Mutating a minibinder against a Bacteroidota response regulator

The target is a response regulator from Bacteroidota: MEVSIYWSIKSKQYYQYLFYLYRLIWKPIKKLLFIDDEPSLLELAPLMFDEYEVLASNAAGSILNLIEKFNPDIILLDIFMRMGGGLDICQTIKSHPKYASIPVLLMTAGTIKEEFYQYGADGIIEKPFDTPAVMMQISSLIE

The starting minibinder is: RRRLTAEDRIAIRIFLAAVTTLEEIERYLAENGISAESNPPIAELMRELRAIIEDVLRRFRRRQ

Predicted structure:
Amino acid sequence: MEVSIYWSIKSKQYYQYLFYLYRLIWKPIKKLLFIDDEPSLLELAPLMFDEYEVLASNAAGSILNLIEKFNPDIILLDIFMRMGGGLDICQTIKSHPKYASIPVLLMTAGTIKEEFYQYGADGIIEKPFDTPAVMMQISSLIE
Amino acid sequence: RRRLTAEDRIAIRIFLAAVTTLEEIERYLAENGISAESNPPIAELMRELRAIIEDVLRRFRRRQ
Repeated sequence: MEVSIYWSIKSKQYYQYLFYLYRLIWKPIKKLLFIDDEPSLLELAPLMFDEYEVLASNAAGSILNLIEKFNPDIILLDIFMRMGGGLDICQTIKSHPKYASIPVLLMTAGTIKEEFYQYGADGIIEKPFDTPAVMMQISSLIE
Repeated sequence: RRRLTAEDRIAIRIFLAAVTTLEEIERYLAENGISAESNPPIAELMRELRAIIEDVLRRFRRRQ
């Protein structure tokens, strides 16, 4: 009677310990939200940033809904989208009480202006960017 | 799984340069009200850039 109860409790603790160890071995992959209106770049972004779980979007819908569903660890955001609004999107994220803590890197092919940091950007990436250098910059912000 | 070769990285660099160059040309044309069709050398360059972009995309699509 007591022996079977003892083994039942011991087995439960053993399985909880194995589950705990399993979680430690399988570290979560970081999530990168890539926002750009160039379709070819959206297609290749997951391959370029293959260390991350990547969602590439032109954010034609609501950026806040996209963030809520994907729960990104970092956002790469193009300033010069054809419909405009890259800086406005950055400001929307950084003014949000829940999402303001998410790092945002602004991407630009144009002239870098000091005022881009006024929108709350955590960094700026020039296009054409060097993917290894960008991945180091991401790592410094989220690891 | 993360198996980008040196050749893959070169192709990505060419792709990114082509995309950026095409975006700059499109912005210049738009800012000045110029049609690419009215300037055959510009239209030809844009066509070549798009072909490079598509070639790189095809390279990676075949490896699915």

Every structure and every effect on binding described here is computed, not measured.

What happens with tyrosine in place of Phe60, on the binder's second helix?

Prediction: The design underperforms in silico. Phe60 rests against the target's Leu44 and Leu47, and tyrosine adds only a hydroxyl to that ring. The mutant cannot be placed reliably on the target, so its contacts offer no explanation. The starting sequence remains the baseline, the design to beat.

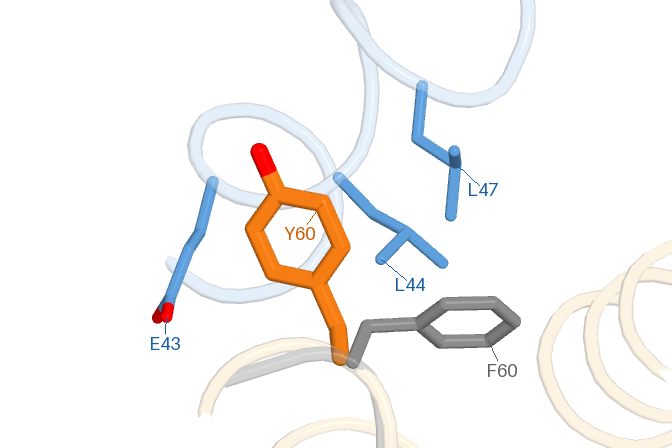
Tyrosine in place of Phe60, with the old side chain gray, the new one orange, and the target's Glu43, Leu44 and Leu47 blue. Each close-up shows one of several predicted models, with close polar atoms joined by dashes; a bond that most other predictions lack is treated as absent in the text.

What about arginine in place of Glu23 and phenylalanine in place of Glu24 on the binder's first helix, with tyrosine in place of Leu57 on the second?

Prediction: The computed effect is negative, and the binding mode becomes uncertain. In the baseline, Glu23 forms a salt bridge with target Lys127, despite lying near the target's acidic Asp36 and Glu38. Glu24 grazes target Ala109, while Leu57 sits against target Ser40, Glu43 and Leu44. Arginine might repel the lysine, or either new ring might fit poorly.

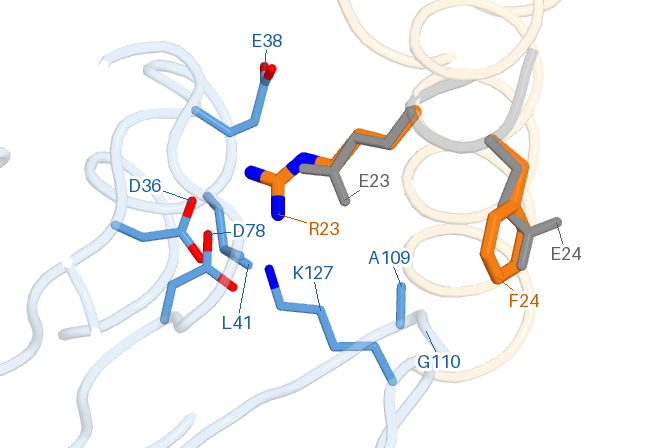
Arginine in place of Glu23 and phenylalanine in place of Glu24, overlaid on the baseline pose near target Asp36, Glu38, Ala109 and Lys127.

How does the binder fare with alanine in place of Leu16 and tyrosine in place of Phe60?

Prediction: The pair is predicted to diminish binding. Leu16, on the first helix, meets the target's hydrophobic Met48 and Phe129, which alanine may be too short to reach. No dependable complex emerges, though, and Tyr60 was already unfavorable alone, so alanine's share is unclear.

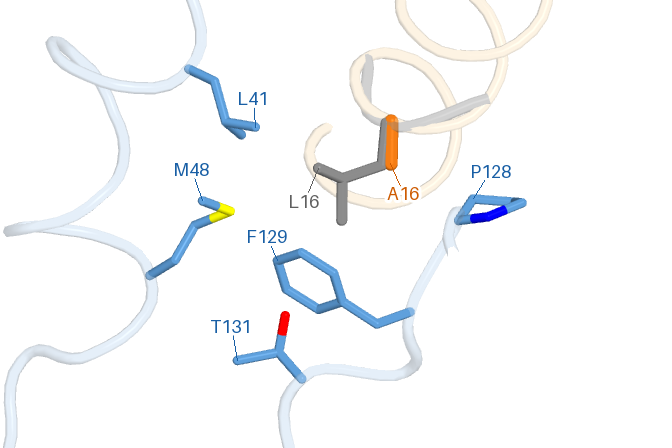
Alanine in place of Leu16, overlaid on the baseline pose near target Leu41, Met48 and Phe129.

What comes of tyrosine in place of both Thr20 and Ile53, one on each binder helix?

Prediction: This design is computed to be unfavorable. Thr20 lies against target Lys127 and Pro128, and Ile53 only brushes target Ser40. Large rings could crowd these sites, but the mutant's position is too uncertain to tell.

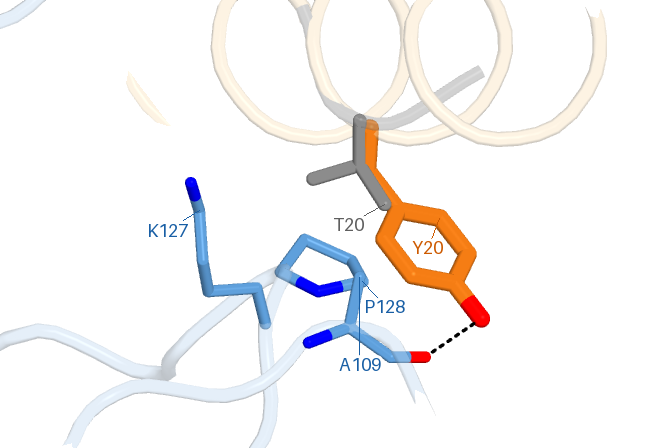
Tyrosine in place of Thr20, beside target Ala109, Lys127 and Pro128.

And with phenylalanine in place of Ala17 and leucine in place of Phe60 in the binder?

Prediction: The predicted effect is negative. Ala17, on the first helix, just reaches target Pro128, where a ring may lack room. Leucine at 60 stays hydrophobic but gives up the flat aromatic face that met target Leu44 and Leu47. The new contacts are unresolved, and either mutation could be responsible.

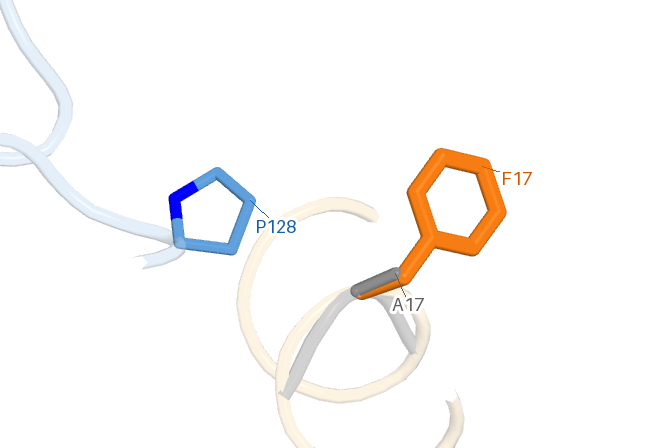
Phenylalanine in place of Ala17, overlaid on the baseline pose beside target Pro128.

What does alanine in place of Asp55 do on the binder's second helix?

Prediction: It is predicted to boost binding, and this design becomes the baseline. Neither residue makes lasting contact with the target, so contacts do not explain the gain. Alanine favors a helix much more than aspartate does, and may steady the segment carrying the binder's Leu57 and Phe60.

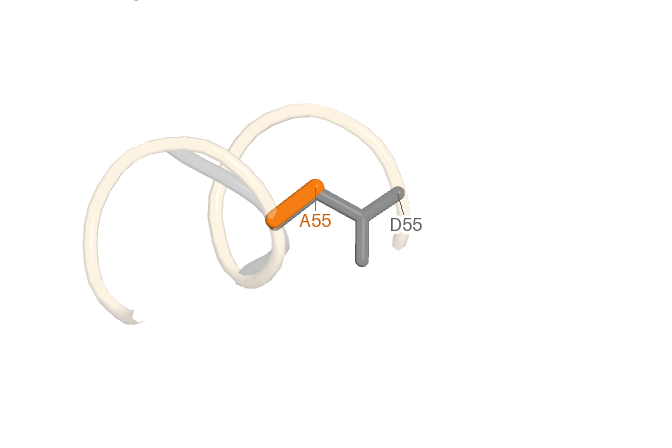
Alanine in place of Asp55, with no target residue near enough to draw.

What if the binder takes tyrosine in place of each of Arg9, Arg59 and Phe60?

Prediction: The design outperforms the baseline in silico, and all three mutations carry forward. Arg9, on the first helix, had no consistent partner, whereas Tyr9 lies against target Thr131 and Pro132. Position 59 stays out of the interface, Tyr60 keeps the contacts with target Leu44 and Leu47, and binder Leu4 gains one with target Asp50.

Aromatic rings often sit well against proline, making Tyr9 a plausible contributor, though it is not tested alone. Tyr60, unfavorable by itself earlier, is tolerated in this company.

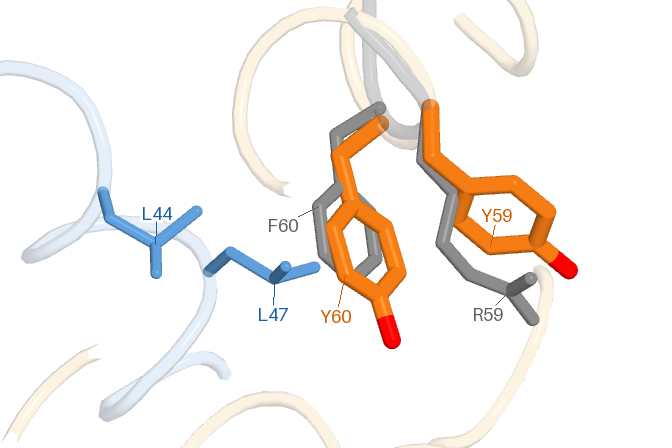
Tyrosine in place of Phe60 and of Arg59, shown with target Leu44 and Leu47.

How about glycine in place of Ser38, in the loop between the binder's helices?

Prediction: The predicted effect is about neutral, and the baseline keeps its serine. Glycine allows the backbone more freedom, but neither residue engages the target in any steady way.

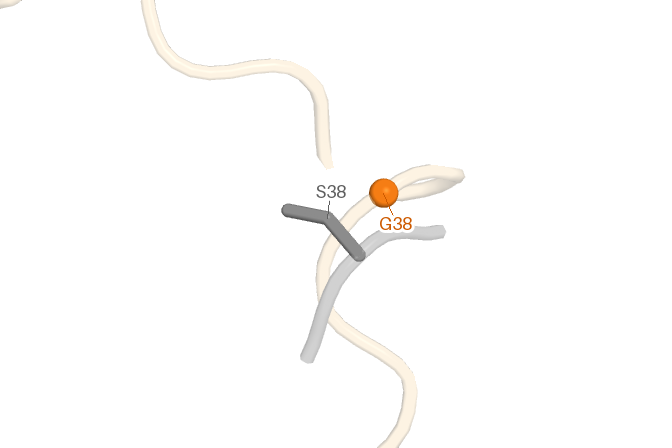
Glycine in place of Ser38, with no target residue within drawing range.

What follows from tyrosine in place of Phe15, aspartate in place of Glu24 and aspartate in place of Arg61 in the binder?

Prediction: Modelled binding diminishes sharply, leaving no trustworthy arrangement of the two proteins. Phe15, on the first helix, covers target Ser40, Leu41 and Leu44, where a hydroxyl could be costly to bury. Arg61, on the second, forms a salt bridge with target Glu43, which aspartate would tend to repel. Glu24 has only slight contact with target Ala109 to lose. These effects cannot be separated here.

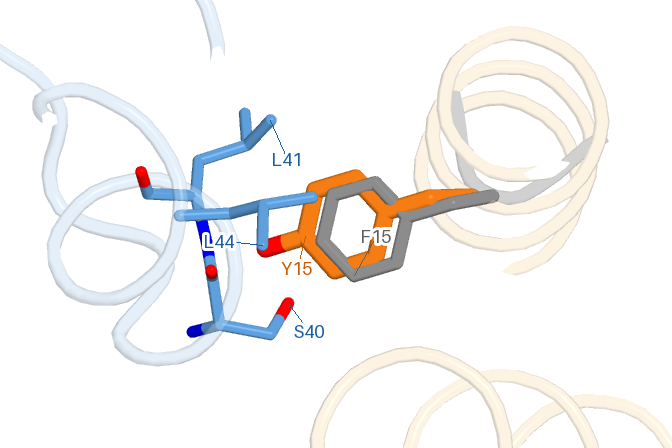
Tyrosine in place of Phe15, overlaid on the baseline pose near target Ser40, Leu41 and Leu44.

What does alanine in place of the binder's Leu16 do by itself?

Prediction: It is computed to be strongly unfavorable. The binder no longer settles into a clear position, and this time a single mutation is responsible. Trimming leucine to a methyl group probably leaves a gap against target Met48 and Phe129, removing hydrophobic contact that anchors the first helix.

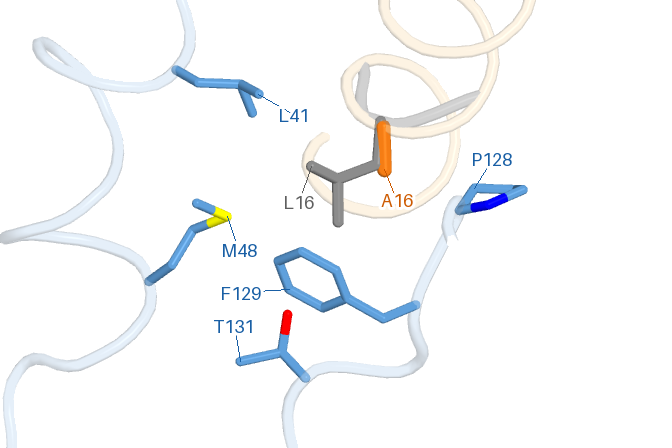
Alanine in place of Leu16, superimposed on the baseline pose among target Leu41, Met48, Pro128, Phe129 and Thr131.

How does the binder's first helix take glutamine in place of Ile12 and aspartate in place of Glu23?

Prediction: The design underperforms by a wide margin in silico. Glutamine puts a polar amide where Ile12 met the greasy side chain of target Met48. Aspartate keeps the charge of Glu23 but may be too short for the salt bridge to target Lys127. Both explanations are inferences, since the mutant complex is poorly defined.

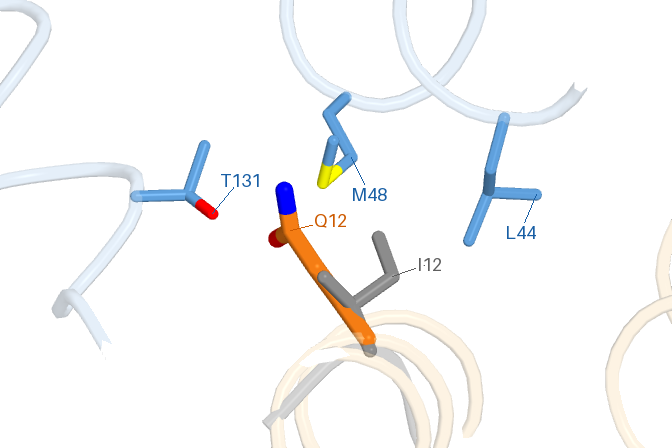
Glutamine in place of Ile12, overlaid on the baseline pose near target Leu44, Met48 and Thr131.

What about a binder with leucine in place of Glu24, alanine in place of Leu57 and leucine in place of Tyr60?

Prediction: The predicted effect is strongly negative. Leu57 spanned target Ser40, Glu43 and Leu44, but alanine merely skims Leu44, and binder Tyr9 also loses target Thr131. Leu60 still meets target Leu44 and Leu47.

There are gains as well: Leu24 settles against target Ala109, binder Arg27 reaches target Phe80, and binder Arg1 hydrogen-bonds to the backbone of target Asp50. The lost packing at 57 may outweigh them, although this design does not isolate it.

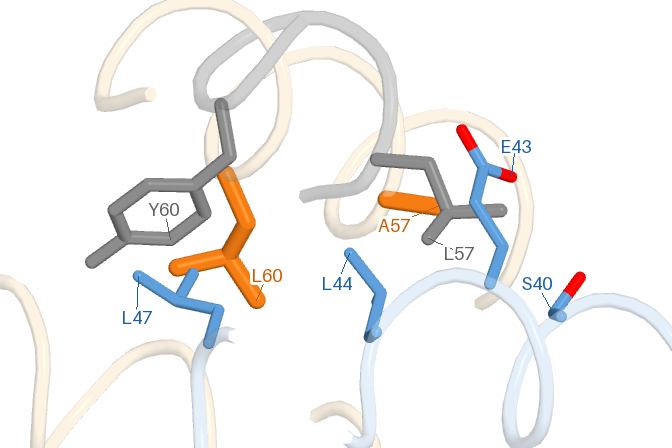
Leucine in place of Tyr60 and alanine in place of Leu57, with target Ser40, Glu43, Leu44 and Leu47.

What happens with tyrosine in place of Leu16 and glutamine in place of Ala17, neighbors in the binder?

Prediction: Together they are predicted to diminish binding greatly. Both side chains grow larger and more polar, one where leucine met target Met48 and Phe129, the other where alanine lightly touched target Pro128. Crowding is a reasonable guess, with no reliable structure to confirm it.

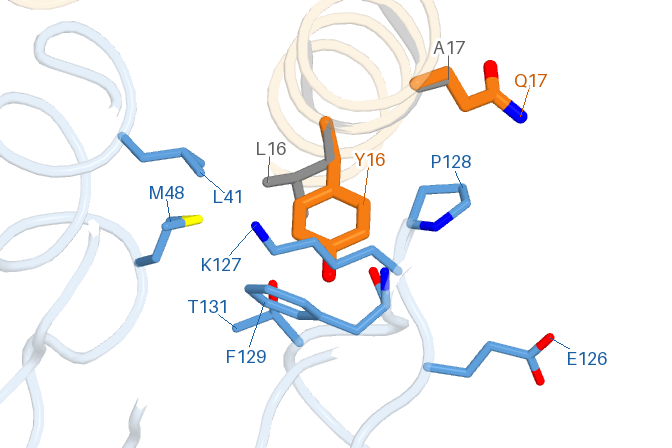
Tyrosine in place of Leu16 and glutamine in place of Ala17, overlaid on the baseline pose near target Met48, Pro128 and Phe129.

What if the binder has proline in place of Leu4, arginine in place of Tyr9 and phenylalanine in place of Tyr60?

Prediction: The combination is computed to be unfavorable. Leu4, in the opening loop, contacted target Leu47 and Asp50, while proline keeps only a glancing touch on Asp50. Returning to Arg9 forfeits target Thr131 and Pro132. Phe60 holds the same target leucines as tyrosine, and binder Arg27 picks up target Phe80, so the losses at 4 and 9 seem the likelier causes.

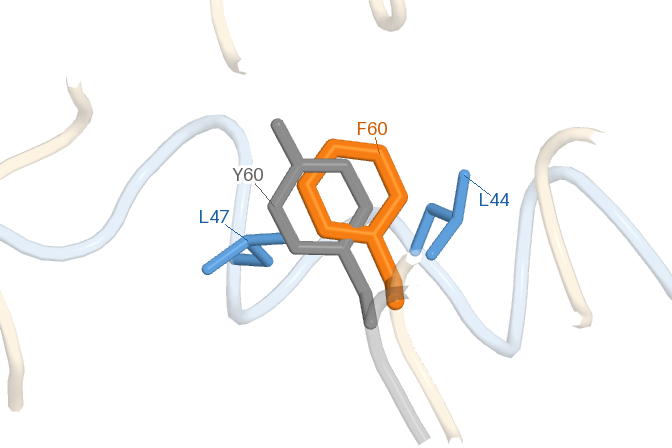
Phenylalanine in place of Tyr60, beside target Leu44 and Leu47.

What is the effect of isoleucine in place of Arg13, on the binder's first helix?

Prediction: The design underperforms severely in silico, and its placement on the target becomes doubtful. Arg13 makes only faint contact with target Pro128, Phe129 and Asp130, which hardly explains so large a drop. Its positive charge may complement Asp130, or branched isoleucine may fit where flexible arginine did only with strain.

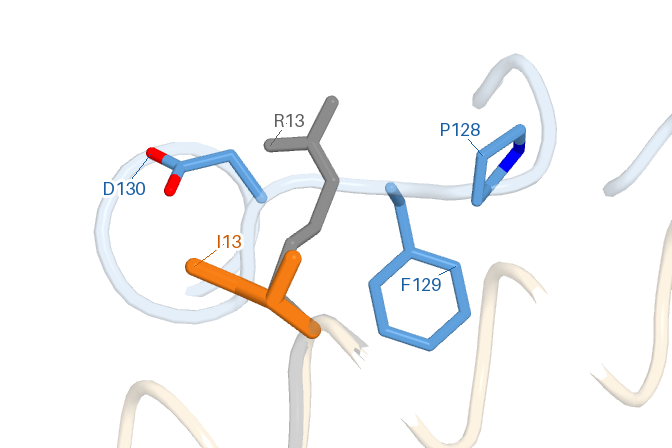
Isoleucine in place of Arg13, overlaid on the baseline pose near target Pro128, Phe129 and Asp130.

How does the binder do with leucine in place of Glu24 and glycine in place of Ser38?

Prediction: The predicted effect is positive, and both mutations join the baseline. Leu24 nestles against target Ala109, which glutamate only grazed. Binder Glu23 also trades its like-charged neighbors on the target, leaving Asp36 and Glu38 but approaching Asp78.

Gly38 remains outside the interface and was neutral alone, so leucine probably drives the gain, as a nonpolar match for alanine's methyl group. Its earlier appearance alongside Ala57 and Leu60 suggests that companions can mask a useful mutation.

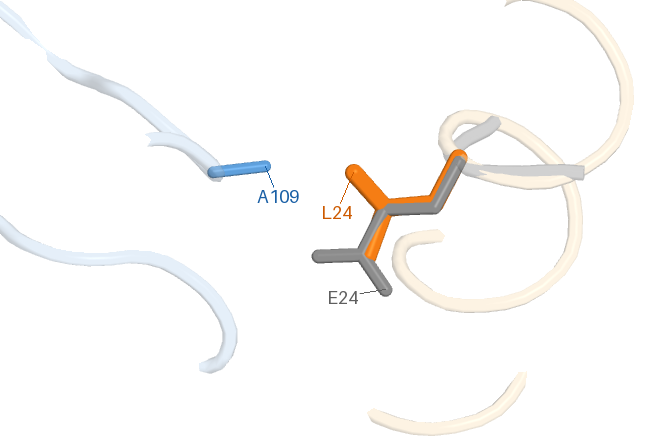
Leucine in place of Glu24, beside target Ala109.

What about threonine in place of Ile10, lysine in place of Ala11 and alanine in place of Thr21, all on the binder's first helix?

Prediction: The trio is computed to be favorable and carries forward. None of these positions holds a steady target contact before or after, so the interface gives no explanation. A more polar exposed surface at 10 and 11, or better helix formation at 21, might contribute.

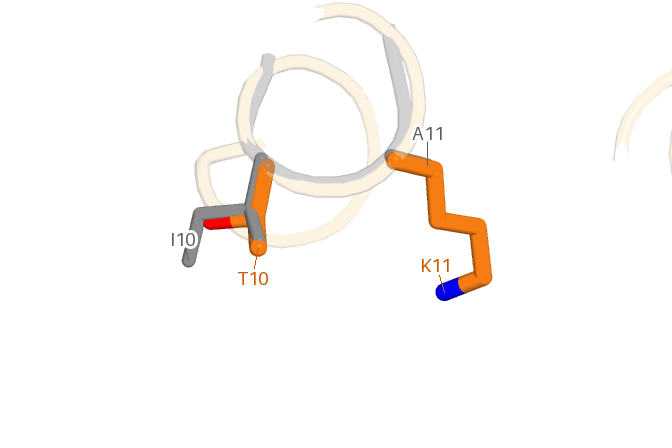
Threonine in place of Ile10 and lysine in place of Ala11, with no target residue close enough to show.

What does tyrosine in place of the binder's Leu16 do on its own?

Prediction: It is predicted to diminish binding greatly, and leucine stays. Tyrosine retains target Met48 and Phe129 and also reaches Leu41, Lys127 and Pro128. Touching more residues need not mean fitting better: the ring may crowd the site or bury its hydroxyl without a partner. Since alanine also fares poorly, this site appears to suit a medium-sized hydrophobic side chain.

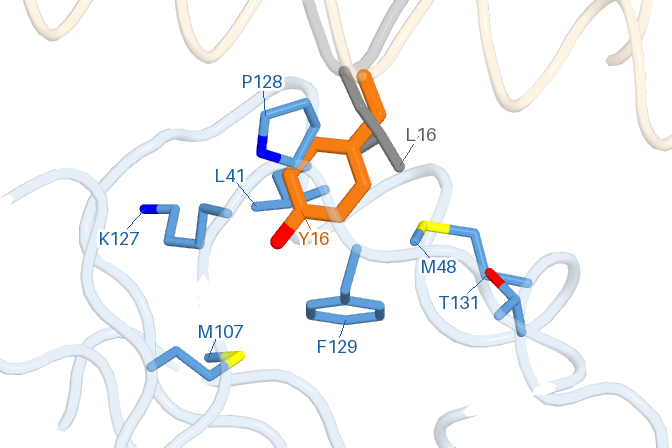
Tyrosine in place of Leu16, among target Leu41, Met48, Lys127, Pro128 and Phe129.

The best design overall far outperforms the start in silico and has a confidently modelled interface. Its new residues are Tyr9, Thr10, Lys11, Ala21, Leu24, Gly38, Ala55, Tyr59 and Tyr60, and its sequence is: RRRLTAEDYTKIRIFLAAVTALELIERYLAENGISAEGNPPIAELMRELRAIIEAVLRYYRRRQ

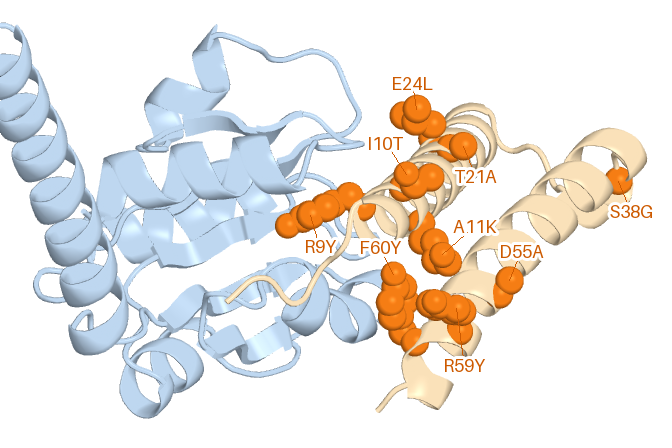
The whole final complex, with the target pale blue, the binder pale orange, and side chains that differ from the start as orange spheres.

Against this target, the predictions favor a closely fitted hydrophobic center. On the binder's first helix, Ile12, Phe15, Leu16 and Val19 cover the target's Leu41, Leu44, Met48 and Phe129, with the clearest evidence for leucine at 16. Binder Leu4, Leu57 and an aromatic residue at 60 extend that cover across target Leu44 and Leu47. At the edges, the favored designs set Tyr9 against target Thr131 and Pro132, compact Thr20 against target Lys127 and Pro128, and Leu24 against target Ala109.

The predictions also favor keeping binder Arg13, and the best design retains the salt bridges from Glu23, Glu26 and Arg61 to target Lys127, Arg82 and Glu43, respectively. Positions outside the interface deserve attention too, as helix-friendly Ala55 suggests. The clearest things to avoid in the binder are alanine or tyrosine at 16 and isoleucine at 13. More tentatively, because the mutations came in groups, the predictions argue against added polarity at 12 or 15, extra bulk at 17 or 20, a much smaller or larger residue at 57, and charge reversal at 23 or 61.